The surface covered by this binder is a stretch of helices and flanking loops, part charged and part nonpolar, on an RNA 2-O ribose methyltransferase substrate binding domain-containing protein from Spirochaetota. The binder is a helical minibinder of 72 residues.

Target sequence: MQTSASDLKFYASLHQRKARLESGLFLAEGRKLVEEGLKSGCPCPVVFVREGFYGQYEDCDALLSQAPAALLAQKDFDKLCATEHPQGLIAAFAWKGLMADEPRASLLPALYSISDPRNMGTITRSADWFGFTELLLDEGCVDPFNGKAVRSSMGSVFRTRYIIRPDLASALIELKSRYRVVVADLNGRDYREFRGCPPSIFVFSNEARGPSDALLALADDVATIPGAGRAESLSVAIAASVMMAALS

Starting binder: DIEEAAEELEERMEDAAELDLGDADDLAEFLNEAGDIFFDDLDDFDDDDDDYFEAEFDLFDYFLEILQEYLS

This is the structural model for those sequences.
């Protein structure tokens, strides 16, 4: 497959959210992520392979032999990469099939304005690990298809249904007919009391701000990890992992 | 170097996991150690190397295995 200069410019632009939204594509960099994406069946218009990559990973080479691979000289390949020491593999995948309009799951993690892409990715990984197939996001969240979020998801992004709404409080008002709303925060009930709960949305909030007053006013309950004390800030990714483990 | 650091962090996590994770104080101690590992100590090694990220991924999956064993 031949790759033009304008094609390279286009694919490099996918590091920017606007280009991802307009094209319906995102980038996954590195052997593990590209393998996970290809195995998932997510539509993949191209896999860019740096000269010299083949011959290092037999399983990967076999997978690439059936993919739309395009070989690039290092100079051109480097224009696509976000990392300083790339393995030599980066691919474009379509995100539209990973989106949903309405939740189907009985237990639905919801992310309020999670702006750190590492937190987004690791929460996506934890949700996948514990069998939570859907995530509800507001538009204050970092784009889950941001390259760093994709990398931090360890491939779980390809197995997740994302429901993104402009405003979480408004979305929750609509969803309360189907779900109880449980906000993760301090000074609530022990999180383990929510095992075996009726259909529920568990809200995990921005580390700097916590849940908004609107979210707290909507909450049917507040779930707390005992011992997570005010003096010691627990990462939202760790907190979400703990709660999802207990609820799974 | 990075492999040695990952082994040290895995050992710290194994030691912390020997706590009684059903007890709230012991769970909090384990989670503080995990937070230090993933968001303080590993940040010092963040050099955008894909092999480094693969080691970090294995360690996070190990953390999830511990949670699954003791909490789910």
């Amino acid at each position: 497959m031949q790759t033009s200069a304008s094609d390279l410019k286009f694919y490099a632009s996918l590091h920017q959210r606007k280009a991802r939204l307009e094209s319906g594509l995102f980038l996954a960099e590195g052997r593990k992520l590209v393998e996970e994406g290809l195995k998932s069946g997510c539509p993949c218009p191209v896999v860019f392979v740096r000269e010299g990559f083949y011959g290092q990973y037999e399983d990967c080479d076999a997978l690439l032999s059936q993919a739309p691979a395009a070989l690039l000289a290092q100079k051109d390949f480097d224009k696509l990469c976000a990392t300083e020491h790339p393995q030599g593999l980066i691919a474009a995948f379509a995100w539209k099939g990973l989106m949903a309009d309405e939740p189907r799951a009985s237990l639905l993690p919801a992310l309020y304005s999670i702006s750190d892409p590492r937190n987004m990715g690791t929460i996506t990984r934890s949700a996948d690990w514990f069998g939570f197939t859907e995530l509800l996001l507001d538009e204050g969240c970092v784009d889950p298809f941001n390259g760093k979020a994709v990398r931090s998801s360890m491939g779980s992004v390809f197995r997740t249904r994302y429901i993104i709404r402009p405003d979480l409080a408004s979305a929750l008002i609509e969803l309360k007919s189907r779900y109880r709303v449980v906000v993760a925060d301090l000074n609530g009930r022990d999180y383990r009391e929510f095992r075996g709960c009726p259909p529920s949305i568990f809200v995990f909030s921005n580390e700097a701000r916590g849940p908004s007053d609107a979210l707290l006013a909507l909450a049917d309950d507040v779930a707390t990890i005992p011992g997570a004390g005010r003096a010691e800030s627990l990462s939202v990714a760790i907190a979400a992992s703990v709660m999802m483990a207990a609820l799974s | 170097d990075i492999e040695e650091a990952a082994e040290e962090l895995e050992e710290r996590m194994e030691d912390a996991a020997e706590l009684d994770l059903g007890d709230a104080d012991d769970l909090a101690e384990f989670l503080n150690e995990a937070g230090d590992i993933f968001f303080d100590d590993l940040d010092d090694f963040d050099d955008d190397d894909d092999d480094y990220f693969e080691a970090e991924f294995d360690l996070f999956d190990y953390f999830l295995e511990i949670l699954q064993e003791y909490l789910s």

All structures and binding outcomes here are computational estimates, and none has been measured. Each mutant is built on, and compared with, the current lead, meaning the best design so far. Swaps are always in the binder.

## Mutant 1: F38 and F63

Relative to the starting design, F38->D with F63->S is likely to be highly detrimental to binding. In the lead, binder F38 hydrogen-bonds through its backbone to target R118, while F63, on the third helix, rests against target I238. The mutant cannot be placed reliably on the target, so its contacts are unknown. Losing two aromatic rings plausibly removes nonpolar support, but the cost cannot be divided between them.

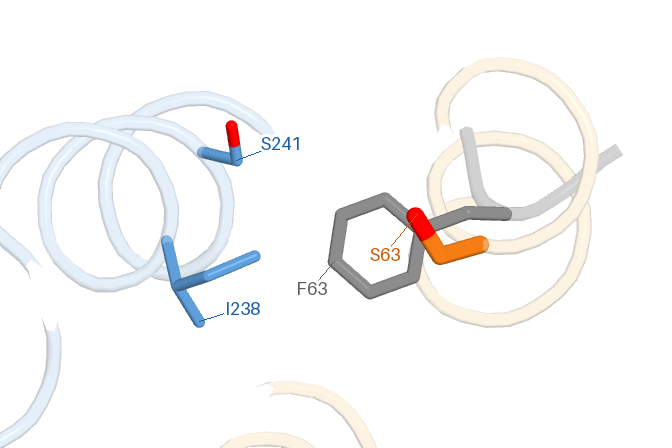
F63->S near target I238 and S241, with the old side chain gray, the new one orange and target residues blue. In every panel, a dashed line is a polar contact in that particular model; the text counts only contacts that most of the models share.

## Mutant 2: L31 and D49

Once L31->E and D49->I are made, the predicted interaction is severely undermined. L31, on the binder's second helix, lies against target L234, and the loop residue D49 only grazes target H85. Again no trustworthy pose emerges. Burying a carboxylate beside a leucine is a likely liability, though the loop swap may contribute.

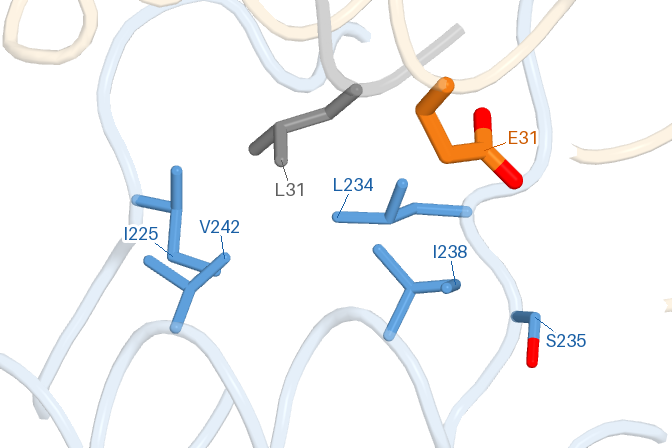
L31->E, laid onto the earlier design's pose, near target I225, L234, I238 and V242.

## Mutant 3: E54 and D61

Judged against the current lead, the modelled hold of the E54->A, D61->E mutant is neither firmer nor looser. Alanine gives up the hydrogen bond from E54 to target Q87. The longer acid at 61 still touches target W129 but loses its salt bridge to target R125. Meanwhile binder D50 pairs with target R151, which may offset these losses. Neither swap is kept.

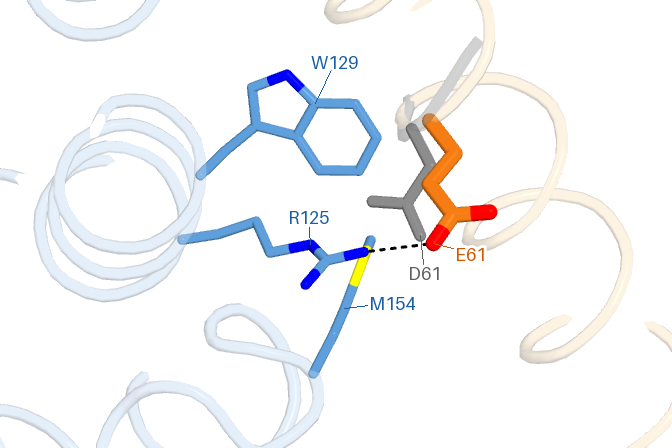
D61->E beside target R125, W129 and M154.

## Mutant 4: F53 and F57

For this binder, F53->D with F57->E is predicted to help binding. Both rings project from the third helix toward basic residues: F53 toward target R151, and F57 toward target K32 and R151 as well as M154. Now D53 forms a salt bridge with R151, and E57 bridges to target K32 and R125 while still touching M154. This patch appears to prefer complementary charge to aromatic bulk. Both swaps pass into the new lead.

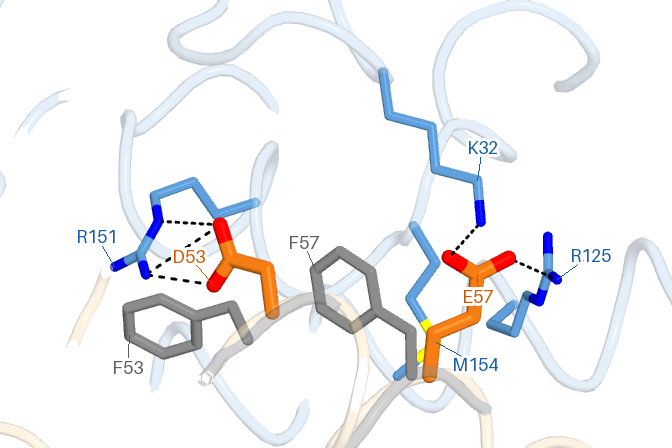
F57->E and F53->D among target K32, R125, R151 and M154.

## Mutant 5: E57 and S72

What E57->W and S72->Q do together is reduce predicted binding. Tryptophan lies against target K32, L33 and M154 but cannot keep the glutamate's salt bridges to K32 and R125. At the binder's C-terminus, where serine touched target A245, glutamine hydrogen-bonds to that residue's backbone and to target S248. The lost charge pairing is the likelier cause, although neither swap is isolated.

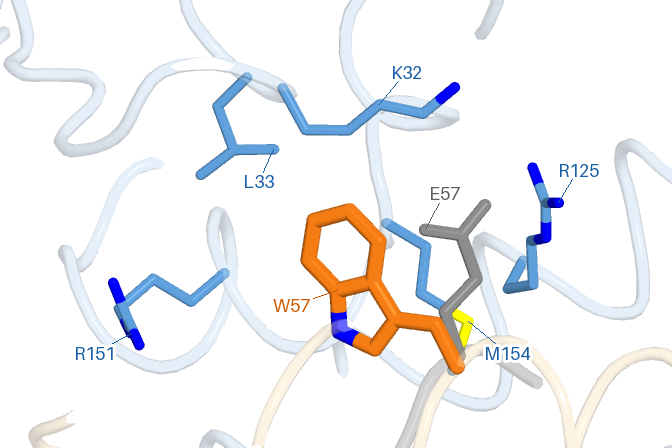
E57->W near target K32, L33, R125, R151 and M154.

## Mutant 6: L21 and E56

On this prediction, L21->A with E56->N would make binding much weaker. Loop position 21 only brushes target R192 with either side chain. E56, however, forms a salt bridge with target R118 and touches target M154, whereas the shorter, neutral asparagine finds no lasting partner. Binder F38 and F39 also lose R118, and E57 loses target R125, suggesting that E56 steadies a wider network.

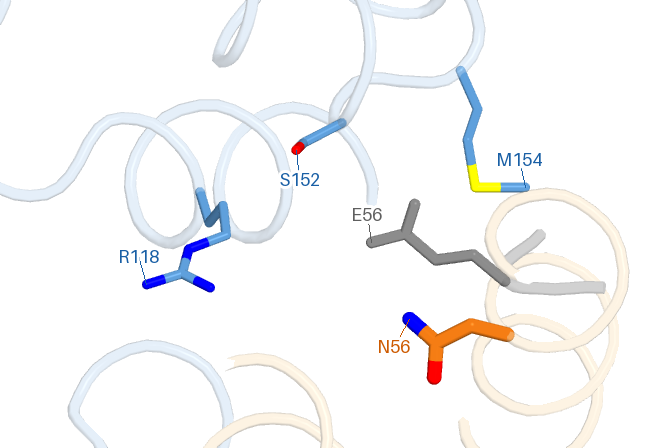
E56->N beside target R118, S152 and M154.

## Mutant 7: D25 and F60

Relative to the current lead, D25->R with F60->K is likely to be detrimental to binding. Reversing the charge at 25, on the second helix, breaks a salt bridge with target R230 and leaves a faint contact with target A228. Lysine at 60 retains the ring's contacts with target T122, R125 and M154, adding hydrogen bonds to T122 and the backbone of target S152. Both swaps put positive charge where the target has an arginine, which may outweigh those new bonds.

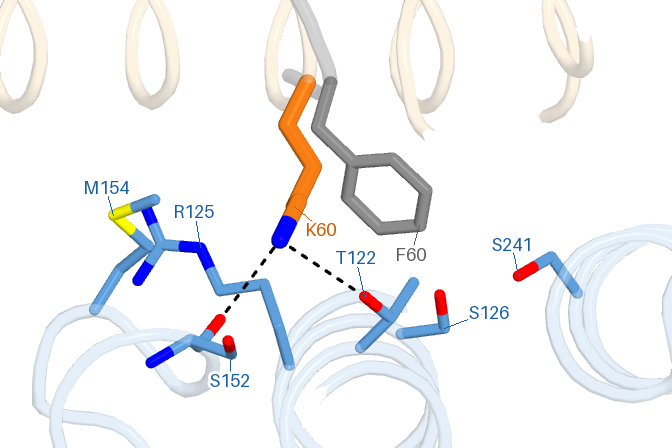
F60->K among target T122, R125, S152 and M154.

## Mutant 8: L71 and S72

With L71->S and S72->Y in place, the modelled interaction is undermined. L71, at the end of the third helix, covers target V242 and hydrogen-bonds through its backbone to target R195. Serine loses both and touches target A245 instead. Tyrosine gives up the contact that S72 had with A245 and settles nowhere else. Either loss could loosen this end of the binder.

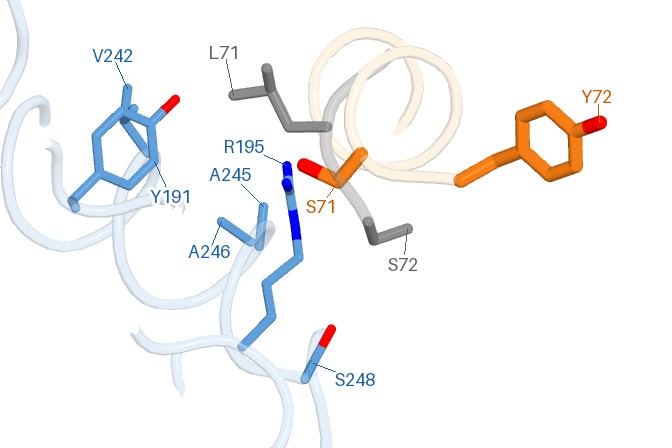
L71->S and S72->Y near target R195, V242, A245 and S248.

## Mutant 9: S72

Judged against the current lead, the S72->F mutant's predicted hold is far looser. Serine sits against target A245, while the ring merely skims target R195, A245, A246 and S248. A large nonpolar group seems to find no pocket here, although so small a change in contacts does not explain the size of the drop.

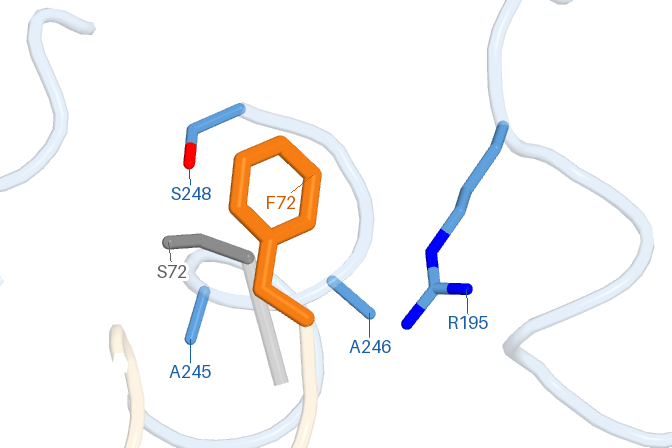
S72->F near target R195, A245, A246 and S248.

## Mutant 10: G35 and D47

For this binder, G35->M with D47->F is expected to be roughly binding-neutral. Glycine on the second helix hardly reaches target I238, whereas methionine lies against target L234, S235 and I238. Loop position 47 has no stable partner before or after. The added packing may be cancelled elsewhere, since binder D25 loses target R230, and F38 and F39 lose target R118. The lead is unchanged.

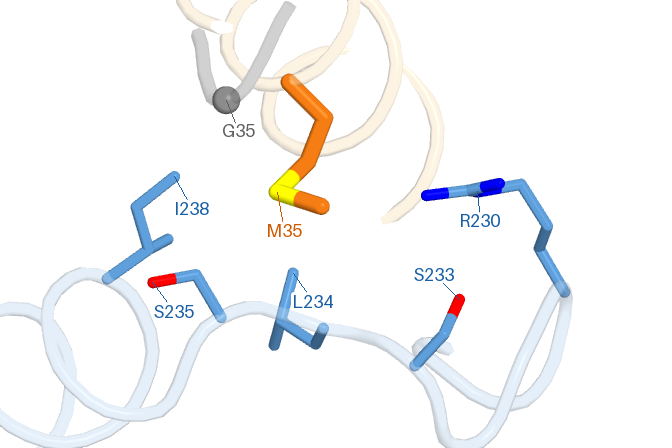
G35->M beside target L234, S235 and I238.

## Mutant 11: S72

What S72->W does is reduce computed binding. The serine's contact with target A245 disappears, and the indole makes no persistent contact of its own. Together with phenylalanine and tyrosine, this suggests that aromatic bulk is poorly accommodated at the terminus.

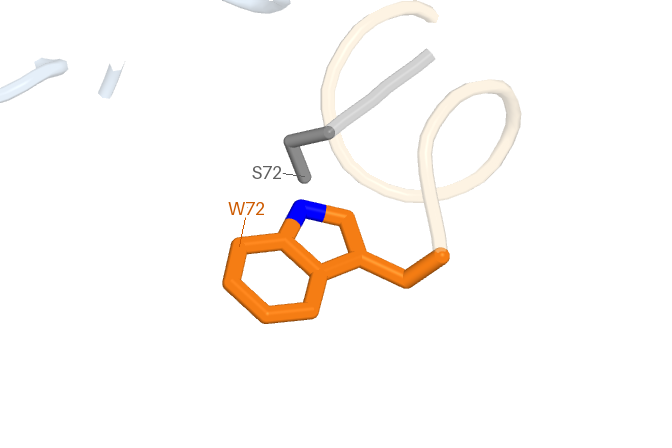
S72->W, with the old binder laid onto the new pose and no target residue close enough to be drawn.

## Mutant 12: F60

On this prediction, F60->E would make binding much weaker. The ring lies mid-interface against target T122, R125 and M154. Glutamate trades that packing for a salt bridge with R125, while binder E57 loses its own bridge to the same arginine. The new pair thus seems only to replace an existing one, at the price of nonpolar contact. Both charges have now fared poorly at 60, though only the acid has been tested alone.

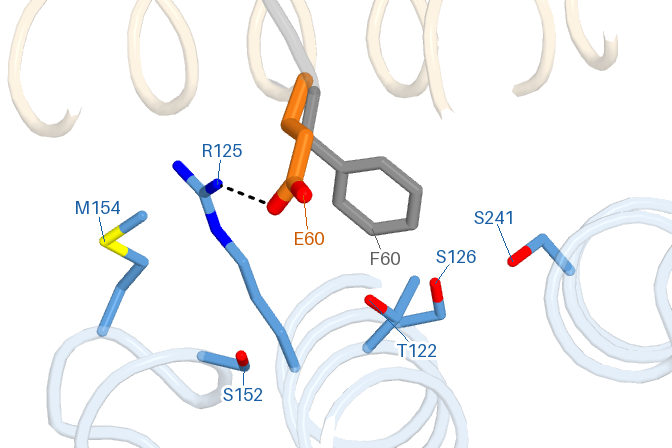
F60->E among target T122, R125, S152 and M154.

## Mutant 13: D50

Relative to the current lead, D50->E is likely to be neutral for binding. Aspartate, at the start of the third helix, only skirts target H85 and Q87. Glutamate touches target P86 and hydrogen-bonds with target T83 and the backbones of H85 and Q87, but it also approaches the like charge of target E29. Repulsion and the cost of shedding water may cancel the gains. The swap is not kept.

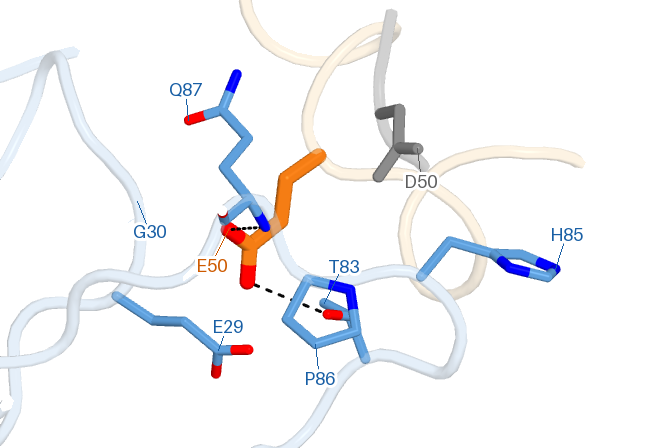
D50->E beside target E29, T83, H85, P86 and Q87.

## Mutant 14: E56 and F63

Once E56->D and F63->S are made, the predicted interaction is greatly undermined. Aspartate preserves the charge but, one methylene shorter, holds neither target R118 nor M154. Serine loses the ring's contacts with target I238 and S241, and the binder shifts on the target. Reach at 56 and bulk at 63 may both matter, but neither position has been changed alone.

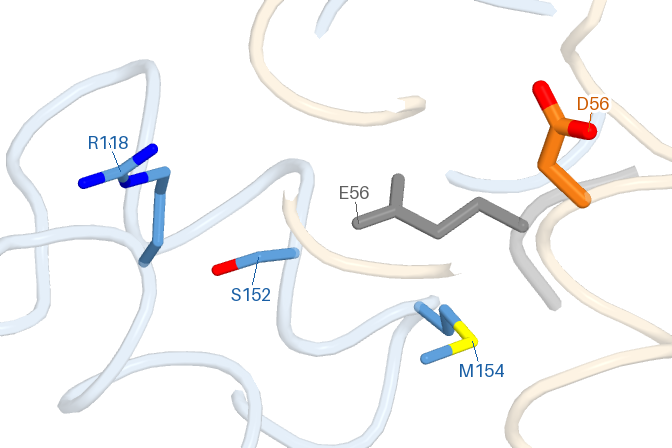
E56->D near target R118, S152 and M154.

## Mutant 15: L64 and Q68

Judged against the current lead, the L64->F, Q68->I mutant is expected to hold far more loosely. On the third helix, L64 nestles against target S126, W129 and F130, while Q68 hydrogen-bonds to W129 and touches F130. The mutant yields no dependable pose. Phenylalanine may crowd the site, and isoleucine has no side-chain group for the hydrogen bond, but both explanations are inferences.

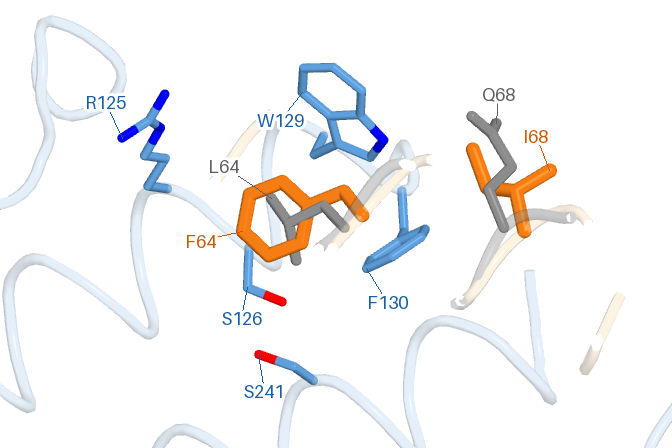
L64->F and Q68->I near target S126, W129 and F130.

## Mutant 16: L31

For this binder, L31->A is predicted to help binding. Leucine touches target L234, I238 and V242, and alanine retains only L234. Yet other binder residues gain: N32 meets target L234, F39 meets target A237, and L71 meets target A246. A smaller side chain may let the helices seat better while remaining nonpolar, unlike the glutamate tried earlier. The swap joins the lead.

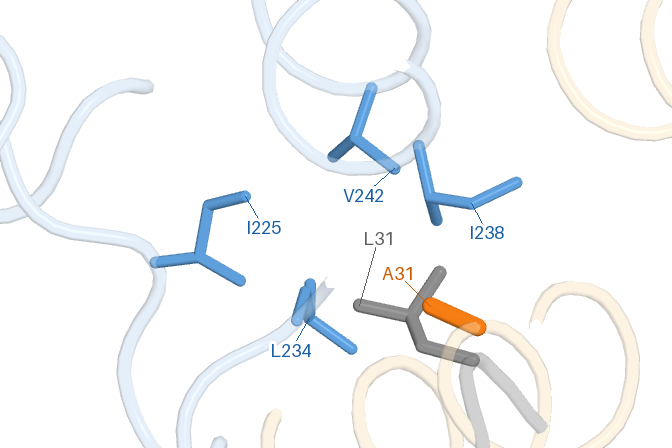
L31->A beside target I225, L234, I238 and V242.

## Mutant 17: A24

What A24->P does is leave predicted binding essentially as it was. Both residues touch target P226, and binder F38 picks up a contact with target M154. Proline is often tolerated near the start of a helix, which may explain its lack of effect early in the second one. The lead retains alanine.

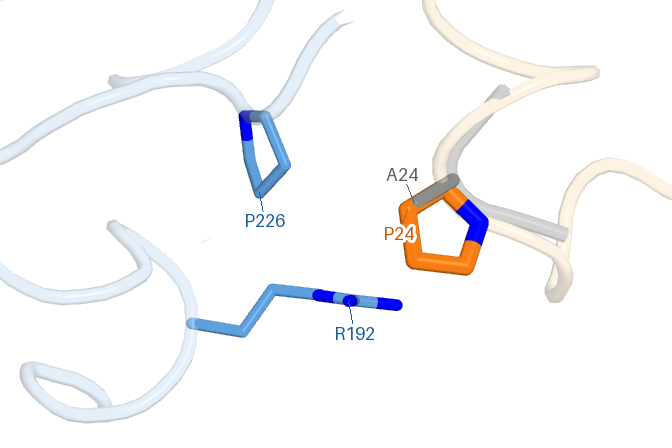
A24->P near target R192 and P226.

## Mutant 18: A28 and F60

On this prediction, A28->Y with F60->L would make binding stronger. Alanine on the second helix touches only target G227. Tyrosine extends across target I225, G227 and L234 and hydrogen-bonds to the backbone of target E232. Leucine at 60 keeps the ring's contacts with target T122, R125 and M154 without introducing charge. The tyrosine is the more visible source of the gain, but the swaps are not separated, and both are carried forward.

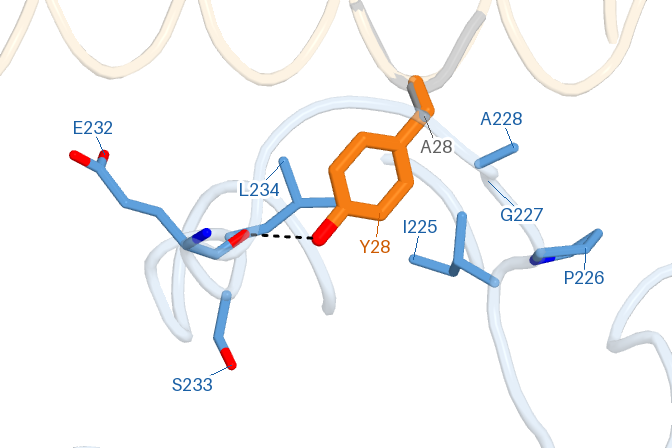
A28->Y against target I225, G227, E232 and L234.

## The resulting design

The best design overall combines F53->D, F57->E, L31->A, A28->Y and F60->L. Its interface is modelled with confidence, and it is predicted to bind far better than the starting design.

Final binder: DIEEAAEELEERMEDAAELDLGDADDLYEFANEAGDIFFDDLDDFDDDDDDYDEAEEDLLDYFLEILQEYLS

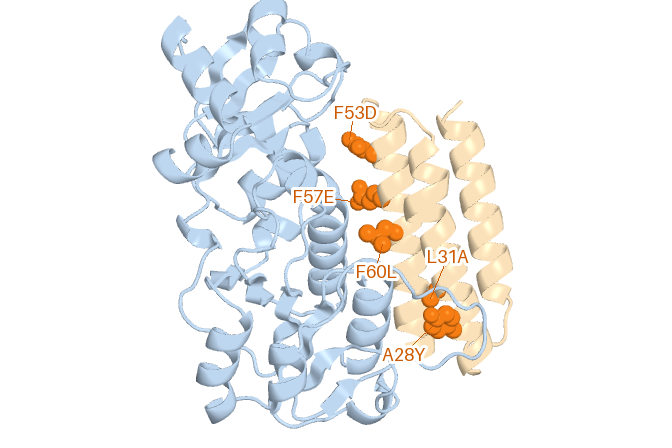
The final complex, with the target pale blue, the binder pale orange and the side chains that differ from the start shown as orange spheres.

## What this target wants

The predictions favor acids on the binder's third helix, facing the target's basic patch: D53 for R151, E56 for R118, and E57 for K32 and R125. Glutamate's length appears important at 56. Beside these they favor an uncharged, nonpolar residue at 60, against target T122 and M154.

Further along, they favor keeping binder F63 on target I238, L64 and Q68 at target W129 and F130, and L71 on target V242, although the evidence comes from paired swaps. On the second helix, the preferred arrangement is a small nonpolar residue at 31 and tyrosine at 28 against the target loop from I225 to L234, with F38 and F39 retained beside target R118.

The changes to avoid, by these predictions, are aromatic residues at 72, charge at 60 and probably at 31, and shortening or removing the acid at 56. Extra contacts around binder positions 35 and 50 bring no computed benefit, and a new salt bridge appears to be a poor trade when it displaces an existing one and sacrifices packing.